Interviewer: The target is an HPt domain-containing protein from Duganella.

Target sequence: MSTAIYQAIDPAVLMRLAGDRSTFRVLAQTFMEHAPELFRQLVSALQRGDYAAIGRLSHSLKGMTTLVGADRLTAQLQALEVAARSQQPAETPELGRLFMQVLTEVTASVEDDSIAA

Starting minibinder: SRERRRLIRAAEQLLERVDQVMKRVRFNGDGDDDDDKHAAKFLRAVIKALLRRLRKLLRNFDKDDDDDDDDDDDELLRMLIRIIMRLKAILRQ

A model of the two together, with the target as the first chain:
Amino acid sequence: MSTAIYQAIDPAVLMRLAGDRSTFRVLAQTFMEHAPELFRQLVSALQRGDYAAIGRLSHSLKGMTTLVGADRLTAQLQALEVAARSQQPAETPELGRLFMQVLTEVTASVEDDSIAA
Amino acid sequence: SRERRRLIRAAEQLLERVDQVMKRVRFNGDGDDDDDKHAAKFLRAVIKALLRRLRKLLRNFDKDDDDDDDDDDDELLRMLIRIIMRLKAILRQ
């Protein structure tokens, strides 16, 4: 059986840092508290074509998504950061869907006692 | 000691990521740039959790370990202390 419940994140990454379920829950909740606002700001910057903000916000959000093992979202944020550095537009029509999937899976991981370090 | 190496390697990877982000993310409470505050809050929480684990490893490193003078253990201890000091310095910024 595959790890189908977690398709967008790898919770073992954060669990290795946290060391126990109680700490993992606190860290996952902190991600849930802060990542959505950062993503909202990134979307706003994308809509404005503000390459400086796109680069900065992509970099910051990438630092967070890496730690929850969100490899696909992290790669898209890297591509956005690179394009913004060259003042090039990047089309990321899946960005919102993938972010929401990551957030949903991080939320589910809070109650998932099967996650081991 | 396999568990020790895995934790130390994870700590080194976190330190490298934090160093890359630190140039653009501010860990101050009066920053006017909200995006820096959000990433910093999560990163600080992860660093604090890792420091608790590393400090526990440091205490157990001393305890009841035989006097066997293994050069590998001395090197690991120095790496552990360096990582702890770097992470503490990041939290003070």

Designer: All structures and binding outcomes discussed here are computed predictions, not measurements.

Interviewer: The first mutant is L50M, in the binder's second helix, where leucine only grazes target L17. What happens?

Designer: It outperforms the starting design in silico and becomes the reference. Methionine packs against L17, and binder N28 picks up target R56. The longer, flexible side chain probably reaches a hydrophobic surface that leucine falls short of.

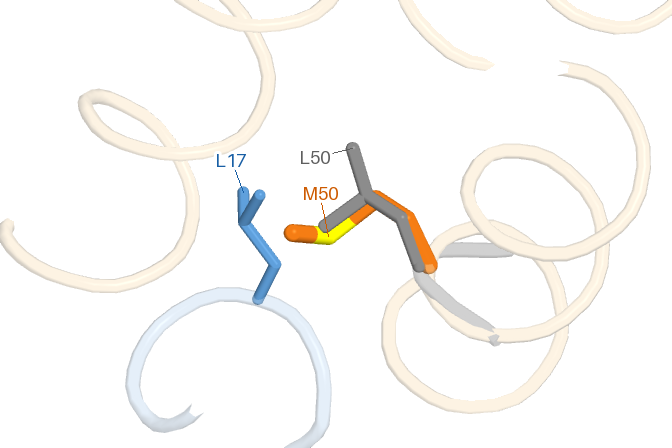
L50M beside target L17, with the old side chain gray, the new one orange and target residues blue. Each close-up shows one of several predicted models, with close polar atoms joined by dashes; some don't hold up in repeat predictions, and the text doesn't count them.

Interviewer: What about V25F, H38L and A39R together? Loop residue V25 brushes target S60. In helix 2, H38 hydrogen-bonds to target H34 and packs against it and E37, while A39 sits against target S60 and M64.

Designer: Predicted affinity decreases sharply, and no reliable bound arrangement emerges. Arginine may be too large for alanine's space, and leucine cannot make histidine's hydrogen bond, but the three substitutions cannot be judged separately.

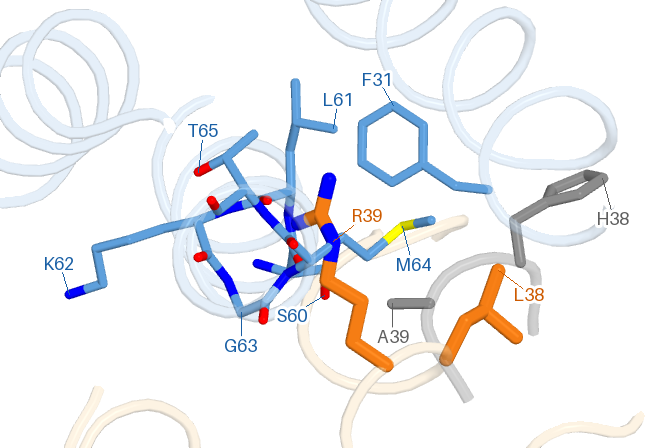
H38L and A39R overlaid on the earlier pose, near target F31, S60 and M64.

Interviewer: Q93I changes the binder's last residue, which has no lasting contact with the target.

Designer: This mutant underperforms in silico. Isoleucine finds no partner either, while binder R17 loses target T66 and binder N28 loses target R56. Nothing local explains those changes.

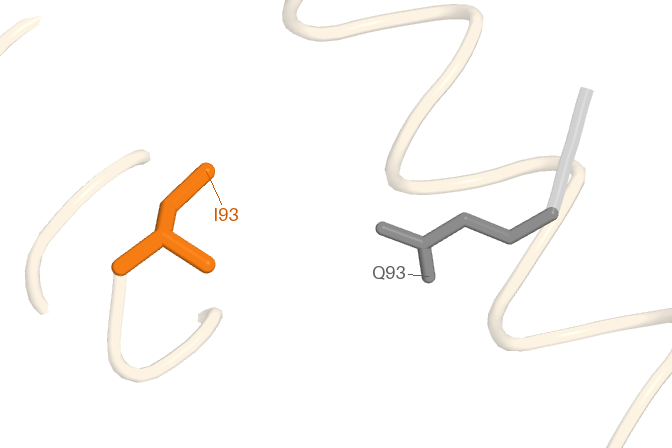
Q93I, with the old binder overlaid on the new pose and no target residue nearby.

Interviewer: How do A10F, R17E and D35N fare? In helix 1, A10 skims target L17 and R17 rests on target T66. In helix 2, D35 forms a salt bridge with target R56.

Designer: They are predicted to diminish binding greatly. Neither F10 nor E17 holds a contact, and neutral N35 only brushes R56 and its neighbours. Binder L14 and R24 lose their partners too. Removing the salt bridge plausibly contributes, though its share is unknown.

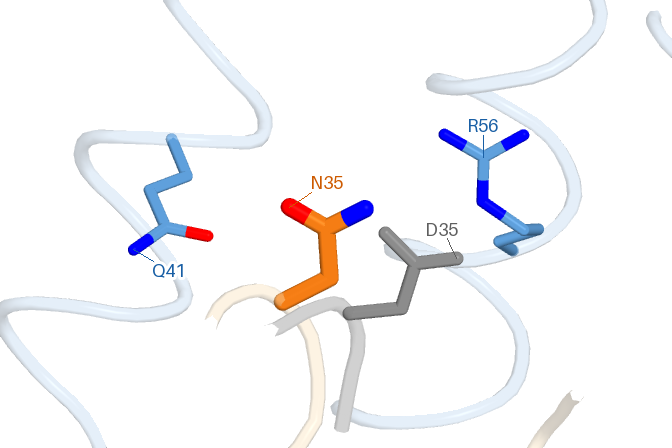
D35N beside target Q41 and R56.

Interviewer: R82E reverses a charge in helix 3, where the arginine has no persistent target contact. What does that do?

Designer: Predicted affinity is essentially unchanged, so the reference keeps arginine. Glutamate also stays clear of the target, which probably explains why the charge matters so little.

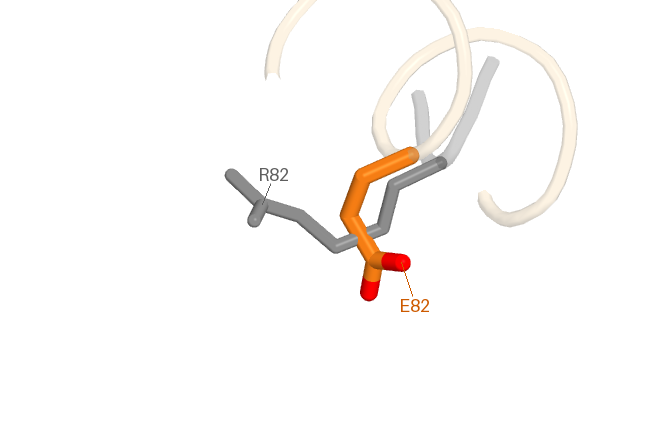
R82E, with no target residue close enough to draw.

Interviewer: Now F42L, in helix 2. The phenylalanine lies against target T30, F31, M64 and L67.

Designer: The mutant underperforms by a wide margin in silico. Leucine touches the same residues and even target L27, but binder L14 and V46 both lose target L67. I infer that the broad, flat ring fills this hydrophobic site and seats the helix in a way leucine cannot. Touching the same neighbours does not guarantee the same fit.

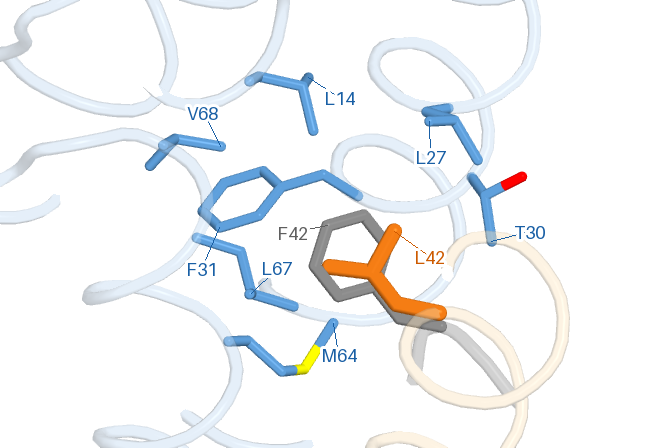
F42L among target L27, T30, F31, M64 and L67.

Interviewer: Suppose F42L comes with A45M and R52E, on the same helix. A45 lightly touches target L27 and T30, and R52 grazes target T23.

Designer: Predicted affinity falls steeply, with no dependable placement on the target. F42L is already costly alone, so this says little about the other two, except that together they fail to compensate.

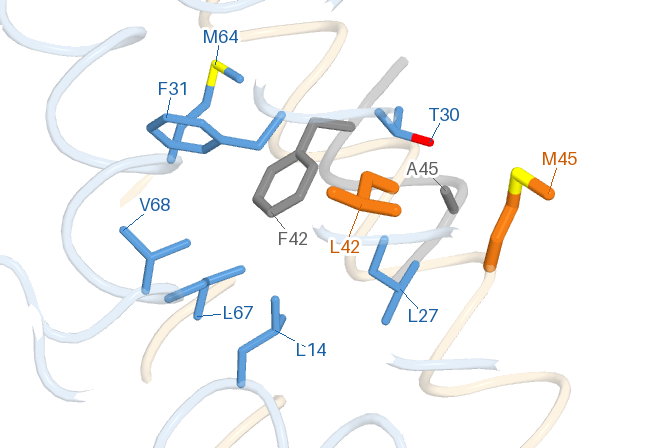
F42L and A45M overlaid on the earlier pose, near target L27, T30, F31 and M64.

Interviewer: And R86L? That helix 3 arginine makes no regular contact with the target.

Designer: It is predicted to diminish binding. Leucine does reach target L17, so the contacts don't account for the decline. An added hydrophobic contact need not improve a design.

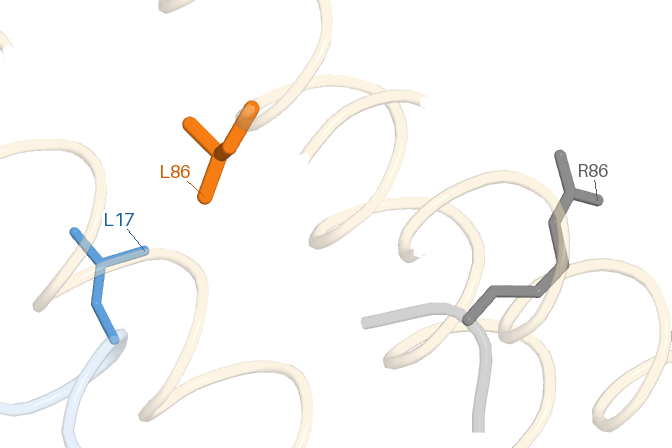
R86L beside target L17, with the old binder overlaid on the new pose.

Interviewer: F42Q replaces the ring that meets target T30, F31, M64 and L67 with glutamine. What is the result?

Designer: There is a large decrease in predicted affinity, and the binder's position becomes uncertain. A polar amide is probably a poor occupant of this mostly nonpolar site. Like leucine, it also lacks the ring's size and shape.

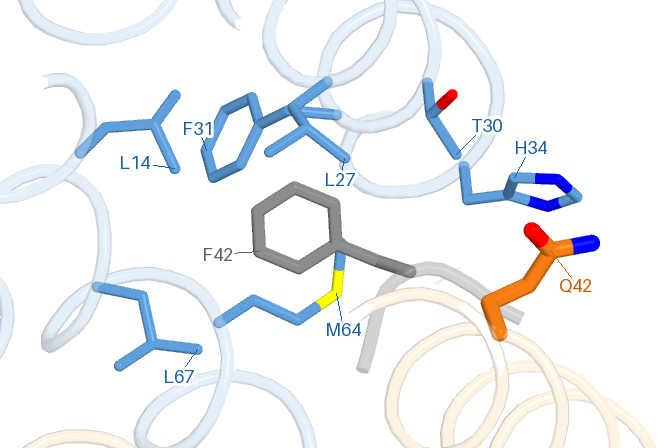
F42Q overlaid on the earlier pose, among target T30, F31, M64 and L67.

Interviewer: Consider V21D, R24H and V46T. In helix 1, V21 skims target H59 and G63, while R24 packs against H59 and pairs with target E81, close to the like-charged R85. In helix 2, V46 contacts target L17, L27 and L67.

Designer: The combination badly underperforms in silico. D21 and H24 hold no contacts, and T46 keeps only L67. Binder L14, R17 and N28 lose their partners while M79, L87 and I90 gain some, suggesting that the binder shifts. The lost salt bridge and a hydroxyl among leucines could both contribute.

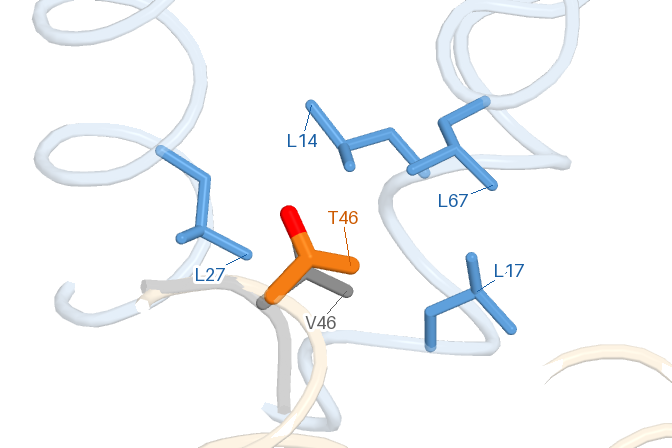
V46T among target L14, L17, L27 and L67.

Interviewer: What does R53N do? This helix 2 arginine hydrogen-bonds to the backbone of target R16 and L17 and lies against G19.

Designer: Predicted affinity decreases. Asparagine keeps the bond to L17 but loses R16 and G19, and new contacts elsewhere, including a salt bridge from binder D33 to target R56, don't make up for it. Arginine's reach and multiple donors likely suit the backbone carbonyls at the end of this target helix.

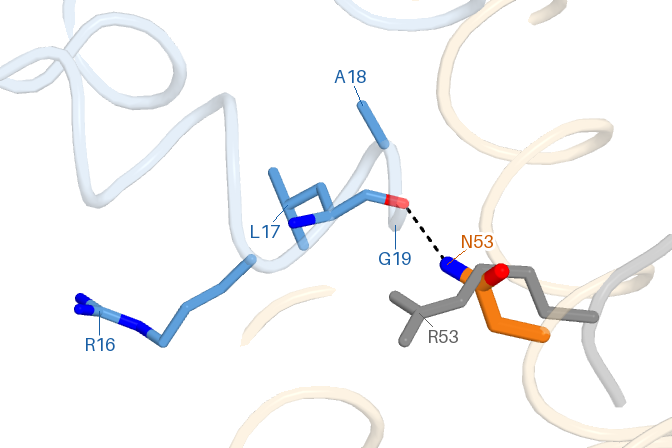
R53N beside target R16, L17, A18 and G19.

Interviewer: Take L14F, V21F and F42I. Binder L14 rests on target L67, V21 brushes target H59 and G63, and F42 occupies its site by target F31 and M64.

Designer: These are predicted to diminish binding severely, leaving no trustworthy pose. Losing the ring at 42 could be enough, judging by the single substitutions there, though the new rings on helix 1 might also crowd the interface.

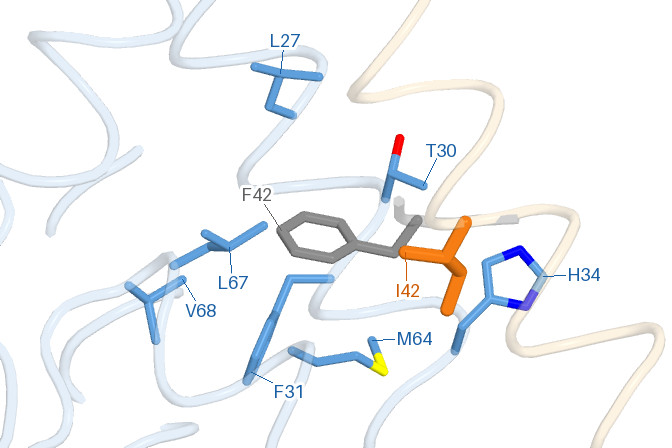
F42I overlaid on the earlier pose, among target T30, F31, M64 and L67.

Interviewer: How about D34W, F42Y and L43A, all in helix 2? D34 has no stable target contact, F42 sits in that same site, and L43 just touches target G63 and L67.

Designer: The mutant falls far below the reference in silico, without a well-defined complex. Tyrosine retains the ring but may bury a hydroxyl, and alanine removes hydrophobic bulk next door. With three changes, tyrosine's own effect remains open.

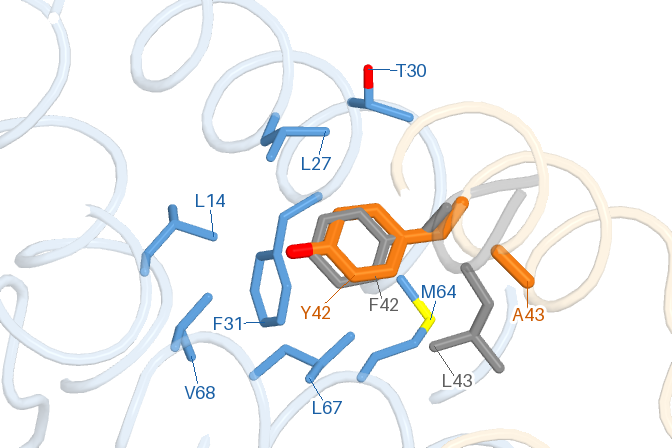
F42Y and L43A near target F31, M64 and L67.

Interviewer: A49M is also in helix 2, where alanine makes glancing contact with target T23 and L27.

Designer: It underperforms in silico, even though methionine packs against both residues. The contacts give no clear reason. Perhaps a small side chain lets the helix settle more comfortably here.

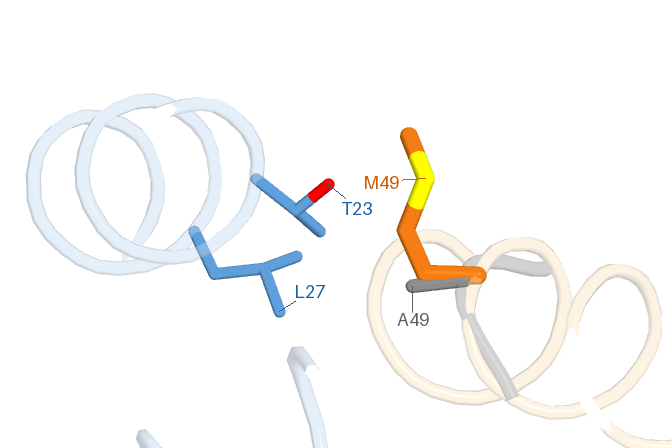
A49M beside target T23 and L27.

Interviewer: What about A10I, A39T and M79K together? A10 grazes target L17, A39 sits against target S60 and M64, and M79, in helix 3, has no lasting target contact.

Designer: They are predicted to boost binding, and this mutant becomes the reference, with L50M retained. I10 packs against target R16. T39 keeps alanine's contacts and adds a hydrogen bond to the backbone of S60, while K79 stays off the target. Binder L14 gains target L17, although binder R6 now lies near the like-charged R16. Threonine may be compact enough to fit while offering a hydroxyl, but no single substitution can take the credit.

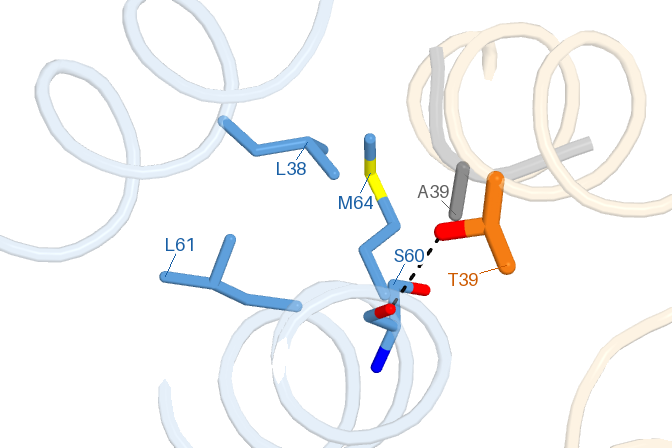
A39T among target L38, S60, L61 and M64.

Interviewer: How does R82E behave on this background, where the arginine still has no target partner?

Designer: Again predicted affinity holds about level, and the substitution is not kept. Glutamate makes no contact, consistent with a position outside the interface.

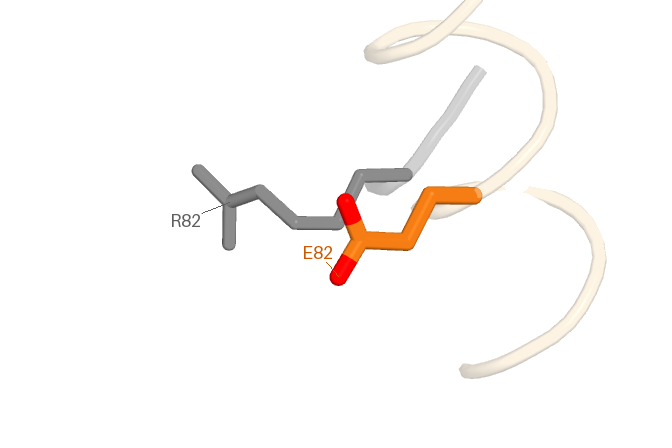
R82E, with no target residue in the vicinity.

Interviewer: And Q20V, in helix 1? In the reference, the glutamine only brushes target H59.

Designer: It performs about the same in silico, so glutamine stays. Valine touches H59 just as lightly, suggesting that this side chain contributes little.

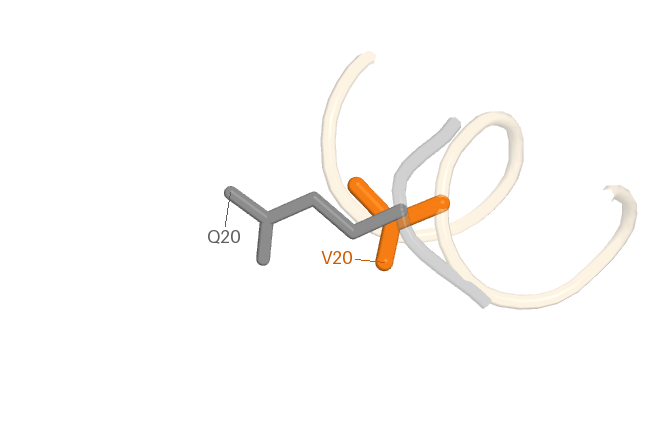
Q20V, with no target residue near enough to show.

Interviewer: Now T39L, R53N and Q93I. T39 hydrogen-bonds to target S60 and packs against it and M64. R53 bonds to the backbone of target R16 and L17 and lies against A18 and G19. Q93 has no regular partner.

Designer: Predicted affinity decreases greatly. Binder L39 loses the hydrogen bond and M64, resting on S60 and G63 instead. N53 keeps only a bond to R16, and I93 holds no contact. Binder V46 loses target L17, though binder R52 gains a hydrogen bond to target T23. R53N and Q93I each underperform alone, so leucine's share is unclear.

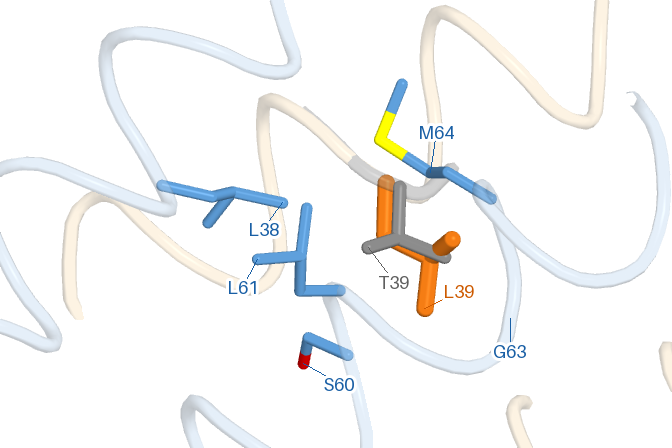
T39L among target S60, G63 and M64.

Interviewer: Which design comes out best, then?

Designer: The one carrying A10I, A39T, L50M and M79K. It outperforms the start in silico, with a confidently predicted interface.

Final sequence: SRERRRLIRIAEQLLERVDQVMKRVRFNGDGDDDDDKHTAKFLRAVIKAMLRRLRKLLRNFDKDDDDDDDDDDDELLRKLIRIIMRLKAILRQ

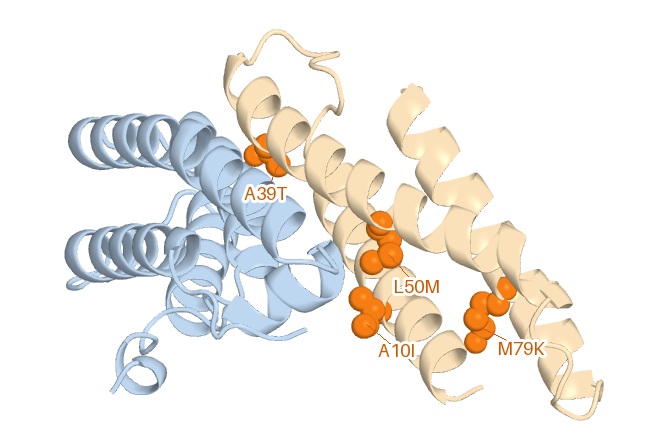
The final complex, with the target pale blue, the binder pale orange and side chains that differ from the start as orange spheres.

Interviewer: What does this target want from a binder?

Designer: The predictions favor a helix laid along its hydrophobic surface, with phenylalanine at binder position 42 against target T30, F31, M64 and L67. Binder L14, L43, V46 and M50 extend that packing over target L17, L27 and L67, and methionine is preferred to leucine at 50. Isoleucine at 10 and a compact, hydrogen-bonding threonine at 39 are favored as part of a combination.

Around that core, the predictions favor a long hydrogen-bond donor, R53, against the target backbone at R16 and L17. The best design also pairs binder D35 with target R56, binder R24 with target E81 and binder H38 with target H34, although those positions change only in combinations.

The predictions argue against leucine or glutamine at 42, asparagine at 53, methionine at 49, leucine at 86 and isoleucine at 93, and more tentatively against large side chains at 39. Positions 20 and 82 tolerate the substitutions tried. Overall, a close fit at the hydrophobic core appears to matter more than simply adding hydrophobic contacts.